# A nanobody against a secretion system sorting domain

An exposed patch of β-sheet and its bordering loops pose a mixed chemical problem: a binder must cover nonpolar side chains without burying the charges and hydrogen-bonding groups among them unpaired. Here the surface belonged to a secretion system C-terminal sorting domain-containing protein from Haliscomenobacter, and the binder was a nanobody. All structures and binding effects below were computed, not measured.

Target sequence: MELGEIYILTEERTAVLDVKSDKPQRVSLIVQDKLGTPCFEQQINLEKGSQTLQFPVEGLKPGSYFVWLHYGNLTKMVSFKVNTSKPLKPEPKKNFLLNVKFFSW

Starting nanobody: QVQLVESGGGLVQAGDSLRLSCAASGRTSSIIYMAWFRQAPGKEREFVAAIDWDGSDTYYADSVRGRFTISKDNAKNTVNLRMNSLKSEDTAIYYCAALSIGDSSSSSGSLPILYWGQGTQVTVSS

Predicted structure:
């Protein structure tokens, strides 16, 4: 499993993570703050190929966070930052909603 | 449930090395990683290092990268932290932690459980 970078869609209060899976599989996406406190967990059914995941960051304080994807006996981790005053990236990309819709079927 | 027992803390001088160990017991198959955190007097607890459950991937805080090494002994269910080139700023209580995914049949939004050891004191004198 390969993970891309995480970026924030500030207006939607949503984080975006690109993944590439070599097979269909169920994963647990876990967000922890810098203190190690779990903030959010979601289980997702991945398909083979490239997919875009999203998760809410509404209510998260500014700071650094860890994201763990757990699948089978394996894990992958990426980190990201939340800033409340400005977006982390230029204008949000709207195509991720279409990708999420297709993955949900 | 999971119990974690740290050992190996003590008083050392700057420049010394020290090795911490954390033994896991009662562990469920749901553990996904183990980690070390530390808390210095008057400061928030901070991440030090983590290792995934199968021992293949390691992660370090920038303040310890290159000086500390996390490793896992699968035969003994222990995680070790080798601390080299210790500085007075490394003085802290060091906590072992294990993240366990709880009952995975729960609905979305259920939080995993983070287990903590009791901590072991490391004091680095200059």

Residues are numbered sequentially along each chain, not by an antibody convention. Each candidate was made from the running best and compared with it. The first running best was the starting design, which had no reliable modelled pose.

## The three binding loops

The first candidate had lysine in place of Tyr33, a CDR1 residue with no assignable contacts. Predicted binding was weaker. The pose remained uncertain, so the cost of trading a ring for a flexible cation could not be traced to any target residue.

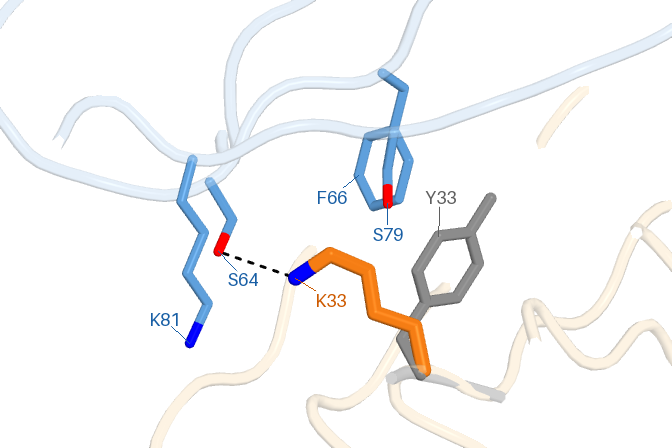
Lysine in place of Tyr33 near target Phe66 and Lys81, with the old binder overlaid on the new pose; old side chains are gray, new ones orange and target residues blue. Dashes in these pictures mark polar contacts in a single prediction; the description keeps to bonds found in a majority of the models.

Methionine in place of Ala50 in CDR2 came with asparagine in place of Leu99 in CDR3; neither original residue had a known partner. The pair was predicted to impair binding. With no dependable pose, the added bulk and the added polarity could not be judged separately.

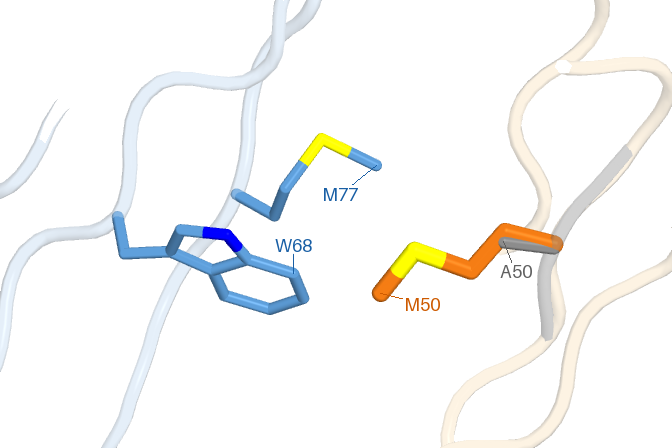
Methionine in place of Ala50 near target Trp68 and Met77, with the old binder overlaid on the new pose.

Arginine in place of Leu99, whose contacts were still undefined, was predicted to be deleterious. A charge may have suited this position less well than a hydrocarbon, although the complex was too uncertain to show why.

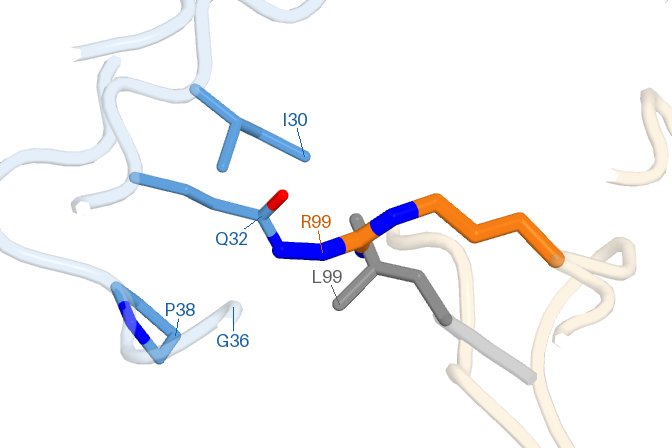
Arginine in place of Leu99, with target Ile30, Gln32, Gly36 and Pro38.

Another candidate combined arginine in place of Tyr33 with methionine in place of Pro112 in CDR3, again with no established contacts to lose. Predicted affinity decreased. No settled pose emerged to explain the result or implicate either edit.

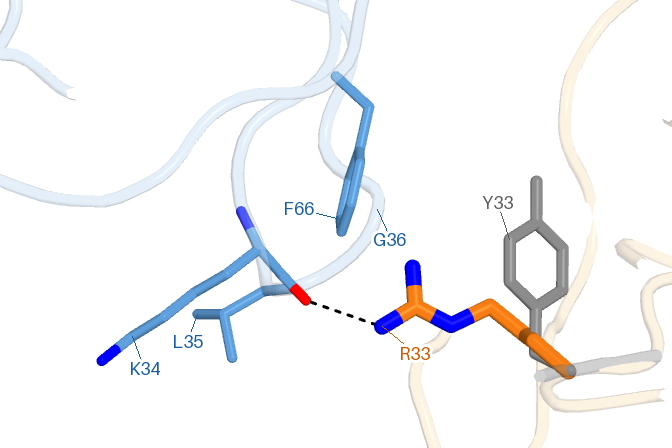
Arginine in place of Tyr33 near target Lys34, Leu35 and Phe66, with the old binder overlaid on the new pose.

Phenylalanine in place of Tyr33 was paired with arginine in place of Tyr59 in CDR2. Neither tyrosine could yet be located against the target. The edits were predicted to diminish binding, and the pose stayed unresolved, leaving open whether the missing hydroxyl, the new charge or both mattered.

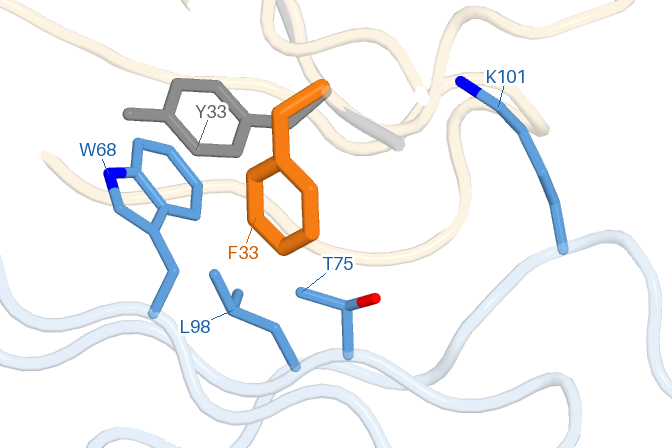
Phenylalanine in place of Tyr33 near target Trp68 and Thr75, with the old binder overlaid on the new pose.

## CDR3 and its neighbouring loops

Methionine in place of Leu99 changed the shape of a nonpolar residue that still lacked defined partners. Predicted binding was stronger, and this candidate became the running best. A credible pose now appeared, with Met99 resting against target Ile30 and Gln32. Its unbranched chain probably fitted this surface better than leucine while remaining nonpolar, unlike the arginine and asparagine tried earlier.

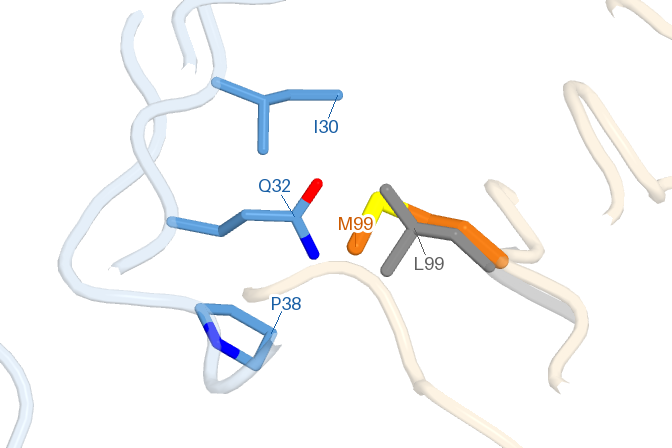
Methionine in place of Leu99, with target Ile30, Gln32 and Pro38.

Next came tyrosine in place of Leu111, a CDR3 residue that lay against target Phe40. The edit was predicted to impair binding. Tyr111 made no persistent contact with the target, suggesting that the larger, rigid ring could not settle where leucine had.

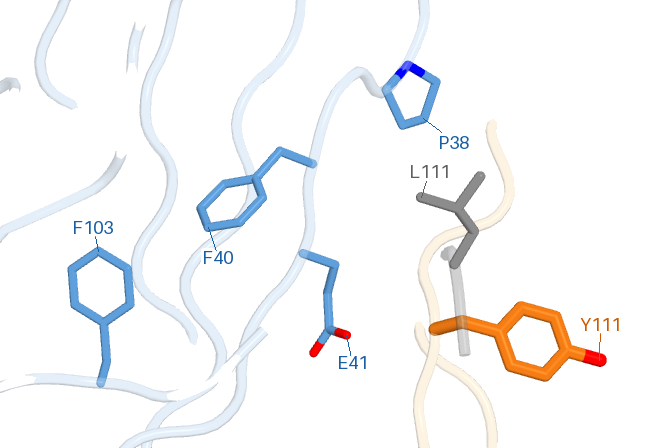
Tyrosine in place of Leu111, with target Pro38, Phe40, Glu41 and Phe103.

Glutamate in place of Tyr33 was combined with arginine in place of Ser107 in CDR3. Tyr33 had hydrogen-bonded to target Gln32 and leaned on Trp68, whereas Ser107 had no lasting contact. Predicted affinity decreased sharply, and the pose became unreliable. Putting a carboxylate where a ring had covered Trp68 was a plausible cause, though the arginine may have contributed.

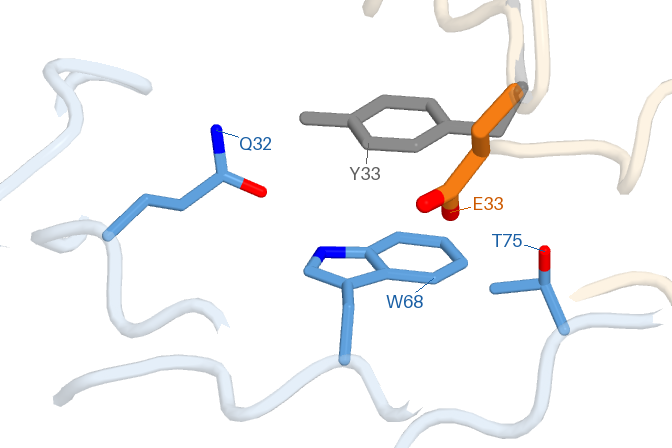
Glutamate in place of Tyr33 near target Gln32, Trp68 and Thr75, with the variant overlaid on the earlier pose.

Glutamine in place of Leu114 altered a CDR3 residue that had packed against target Gly36 and Pro38. It was predicted to boost binding and was carried forward alongside Met99. Gln114 retained the Pro38 contact and hydrogen-bonded to the backbone of Gly36, while binder Leu111 also reached Pro38. Glycine leaves its backbone accessible, so a flexible amide probably complemented this loop better than a hydrocarbon could.

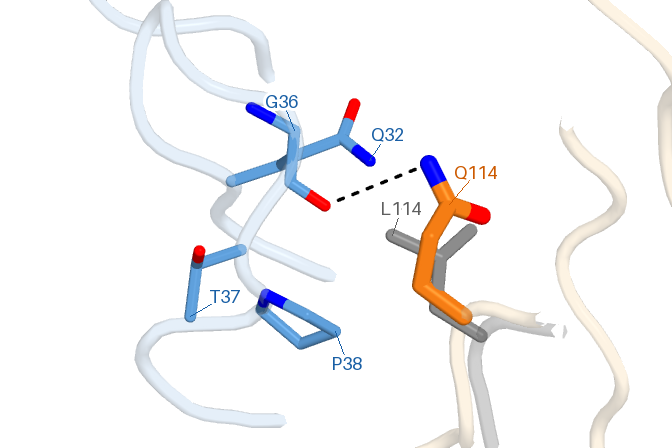
Glutamine in place of Leu114, with target Gln32, Gly36, Thr37 and Pro38.

Histidine in place of Gln114 then tested that backbone hydrogen bond and the packing against Pro38. Predicted binding was much weaker. Yet His114 kept both interactions, packed against target Gly36 and added a hydrogen bond to Gln32. The contacts did not explain the loss, a reminder that additional hydrogen bonds need not make a better design.

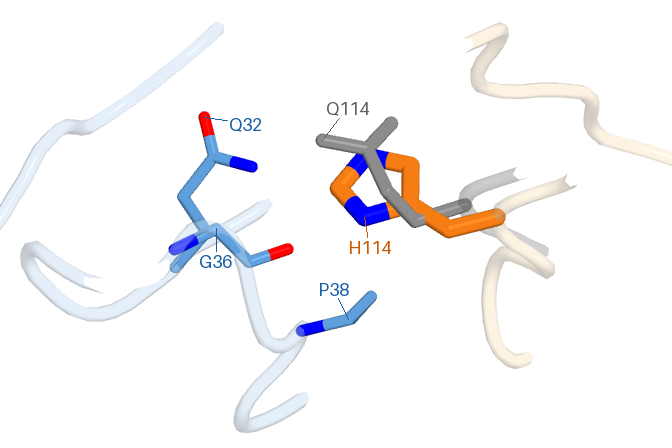
Histidine in place of Gln114, with target Gln32, Gly36 and Pro38.

## CDR1, CDR2 and the target's strands

Leucine in place of Tyr33 was tried with glutamate in place of Asp52 in CDR2. The tyrosine had engaged target Gln32 and Trp68, while the aspartate only grazed Thr75. This pair was predicted to be strongly deleterious, and the running best was retained. No trustworthy pose remained; loss of the aromatic ring was a possible reason, but the edits were not separated.

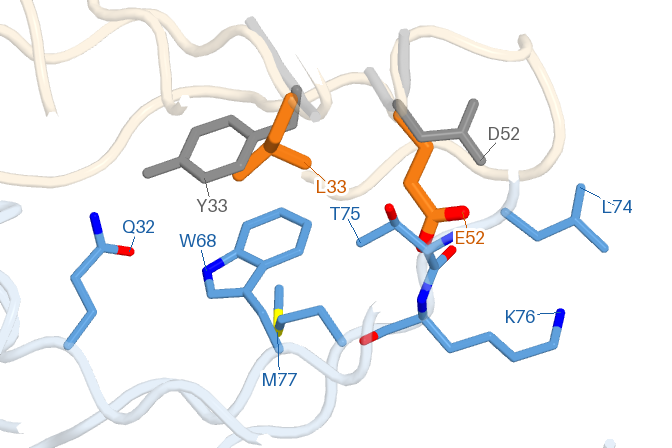
Leucine in place of Tyr33 and glutamate in place of Asp52 near target Gln32, Trp68 and Thr75, with the variant overlaid on the earlier pose.

Isoleucine in place of Tyr33 probed the same Gln32 and Trp68 contacts with a single edit. Predicted affinity decreased greatly. Ile33 touched target Trp68 and Thr75, but the hydrogen bond was gone, the binder shifted, and its Met99 lost a contact with target Pro38. Nonpolar character alone was apparently insufficient, perhaps because a branched chain could not reproduce a flat ring.

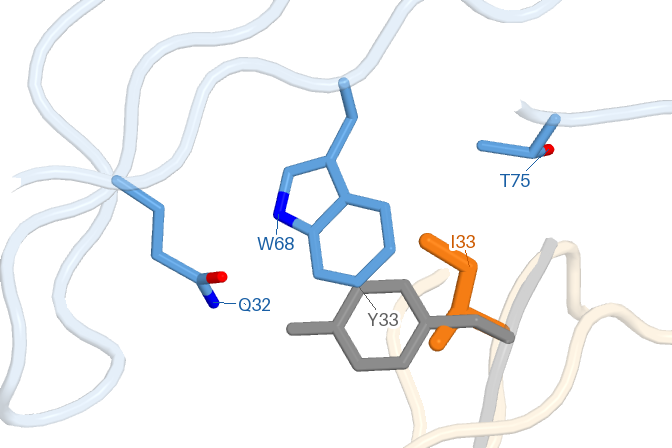
Isoleucine in place of Tyr33, with target Gln32, Trp68 and Thr75.

A further candidate had isoleucine in place of Tyr59, which had packed against target Trp68 and Met77 and hydrogen-bonded to the Met77 backbone. The edit was predicted to impair binding severely. The binder no longer had a well-defined pose, probably because isoleucine offered neither the ring's broad surface nor a hydroxyl for the backbone.

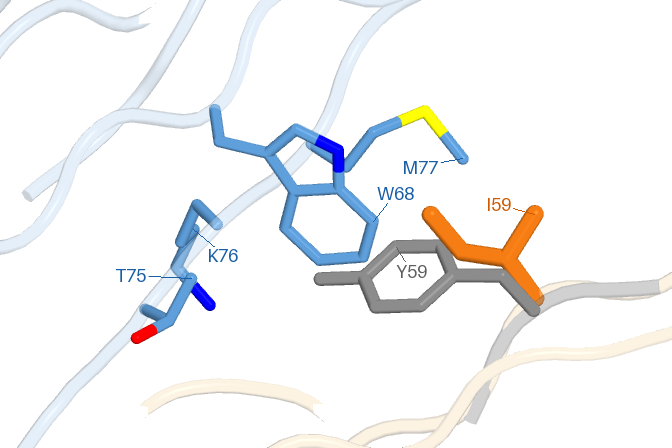
Isoleucine in place of Tyr59 near target Trp68, Lys76 and Met77, with the variant overlaid on the earlier pose.

Histidine in place of Tyr33 was joined by glutamate in place of Asp52, changing the partner of target Gln32 and Trp68 and the residue that brushed Thr75. The combination was predicted to be about neutral and was not adopted. His33 stayed against Trp68 without the Gln32 hydrogen bond, Glu52 packed against target Leu74 and Thr75, and the Met99 contact with Pro38 lapsed. Leucine had fared far worse alongside the same glutamate, suggesting that an aromatic ring at position 33 mattered.

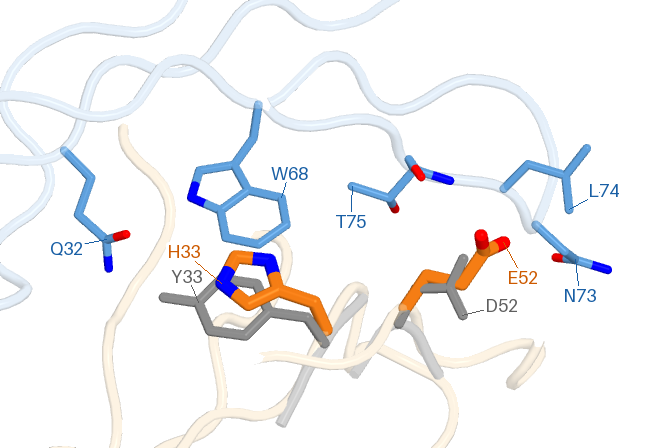
Histidine in place of Tyr33 and glutamate in place of Asp52, with target Gln32, Trp68, Leu74 and Thr75.

Histidine in place of Asp52 put a ring where there had been only a glancing contact with target Thr75. Predicted binding was far weaker, and the pose could no longer be defined. Since the flexible glutamate had been tolerated alongside His33, the rigid ring may have crowded the interface.

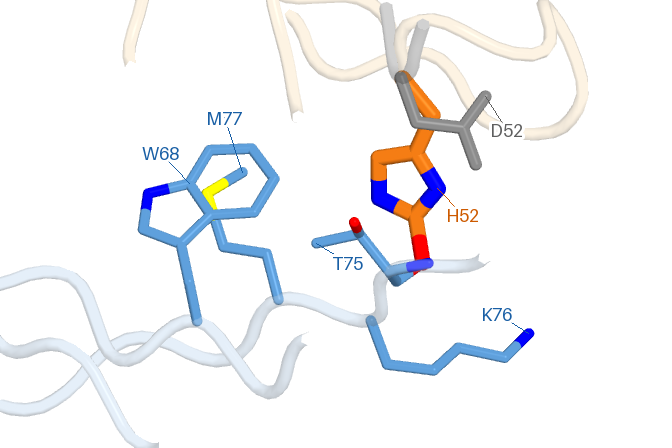
Histidine in place of Asp52 near target Trp68, Thr75 and Lys76, with the variant overlaid on the earlier pose.

Serine in place of Asp52 was combined with glutamate in place of Asp57, also in CDR2. Asp52 had skimmed target Thr75, and Asp57 had formed a salt bridge with Lys76. The pair was predicted to improve binding greatly and became the running best. Ser52 remained in marginal contact with Thr75, while Glu57 kept the salt bridge and also packed against Lys76. The extra methylene may have improved that fit, and serine may have removed a poorly paired charge, but neither edit could be credited alone.

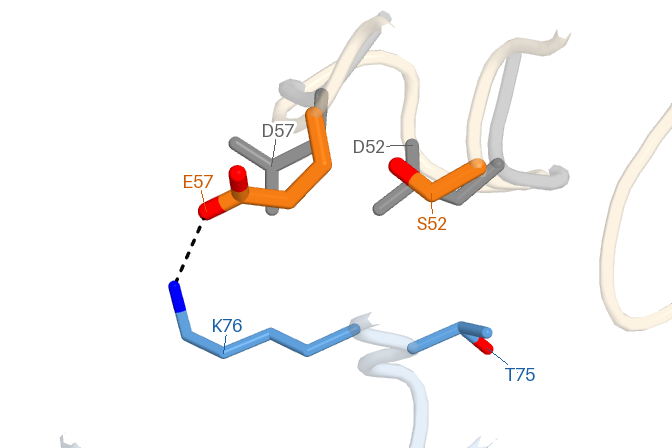
Glutamate in place of Asp57 and serine in place of Asp52, with target Thr75 and Lys76.

## The interface as a whole

The best design overall carried Ser52, Glu57, Met99 and Gln114. Its predicted binding was much stronger than that of the start, and its interface was modelled with confidence.

Final nanobody: QVQLVESGGGLVQAGDSLRLSCAASGRTSSIIYMAWFRQAPGKEREFVAAISWDGSETYYADSVRGRFTISKDNAKNTVNLRMNSLKSEDTAIYYCAAMSIGDSSSSSGSLPIQYWGQGTQVTVSS

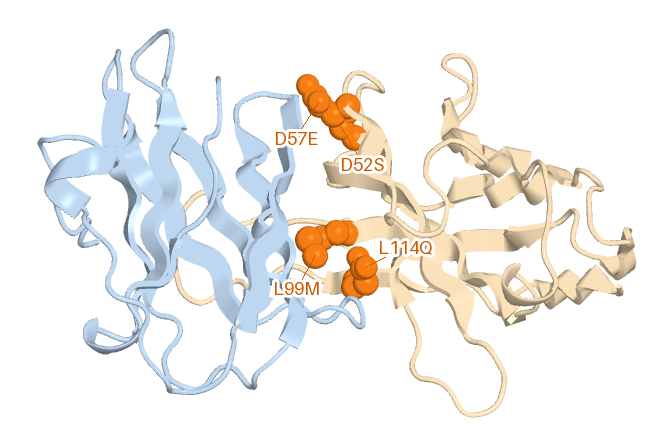
The final complex, with the target pale blue, the binder pale orange and side chains that differ from the start as orange spheres.

Unedited binder residues also contributed. Ile32 lay against target His70 and hydrogen-bonded through its backbone to Thr75, Ala50 touched Trp68, and Pro112 met Ile30 and Glu41. In the framework, Phe37 covered target Leu35 and Gly36, Phe47 met Phe66, Glu44 formed a salt bridge with Lys34, and Arg45 hydrogen-bonded to the Leu35 backbone.

For this target, the predictions favored aromatic residues at binder positions 33 and 59 around target Trp68, with tyrosines also supplying hydrogen bonds to Gln32 and the Met77 backbone. In CDR3, they favored flexible methionine at 99 over target Ile30, Gln32 and Pro38, leucine at 111 against Pro38 and Phe40, and glutamine at 114 for the Gly36 backbone. In CDR2, they favored a small serine at 52 together with glutamate at 57 facing target Lys76. They argued against aliphatic or charged replacements for the two tyrosines, arginine at 99, and the rings tried at 52, 111 and 114.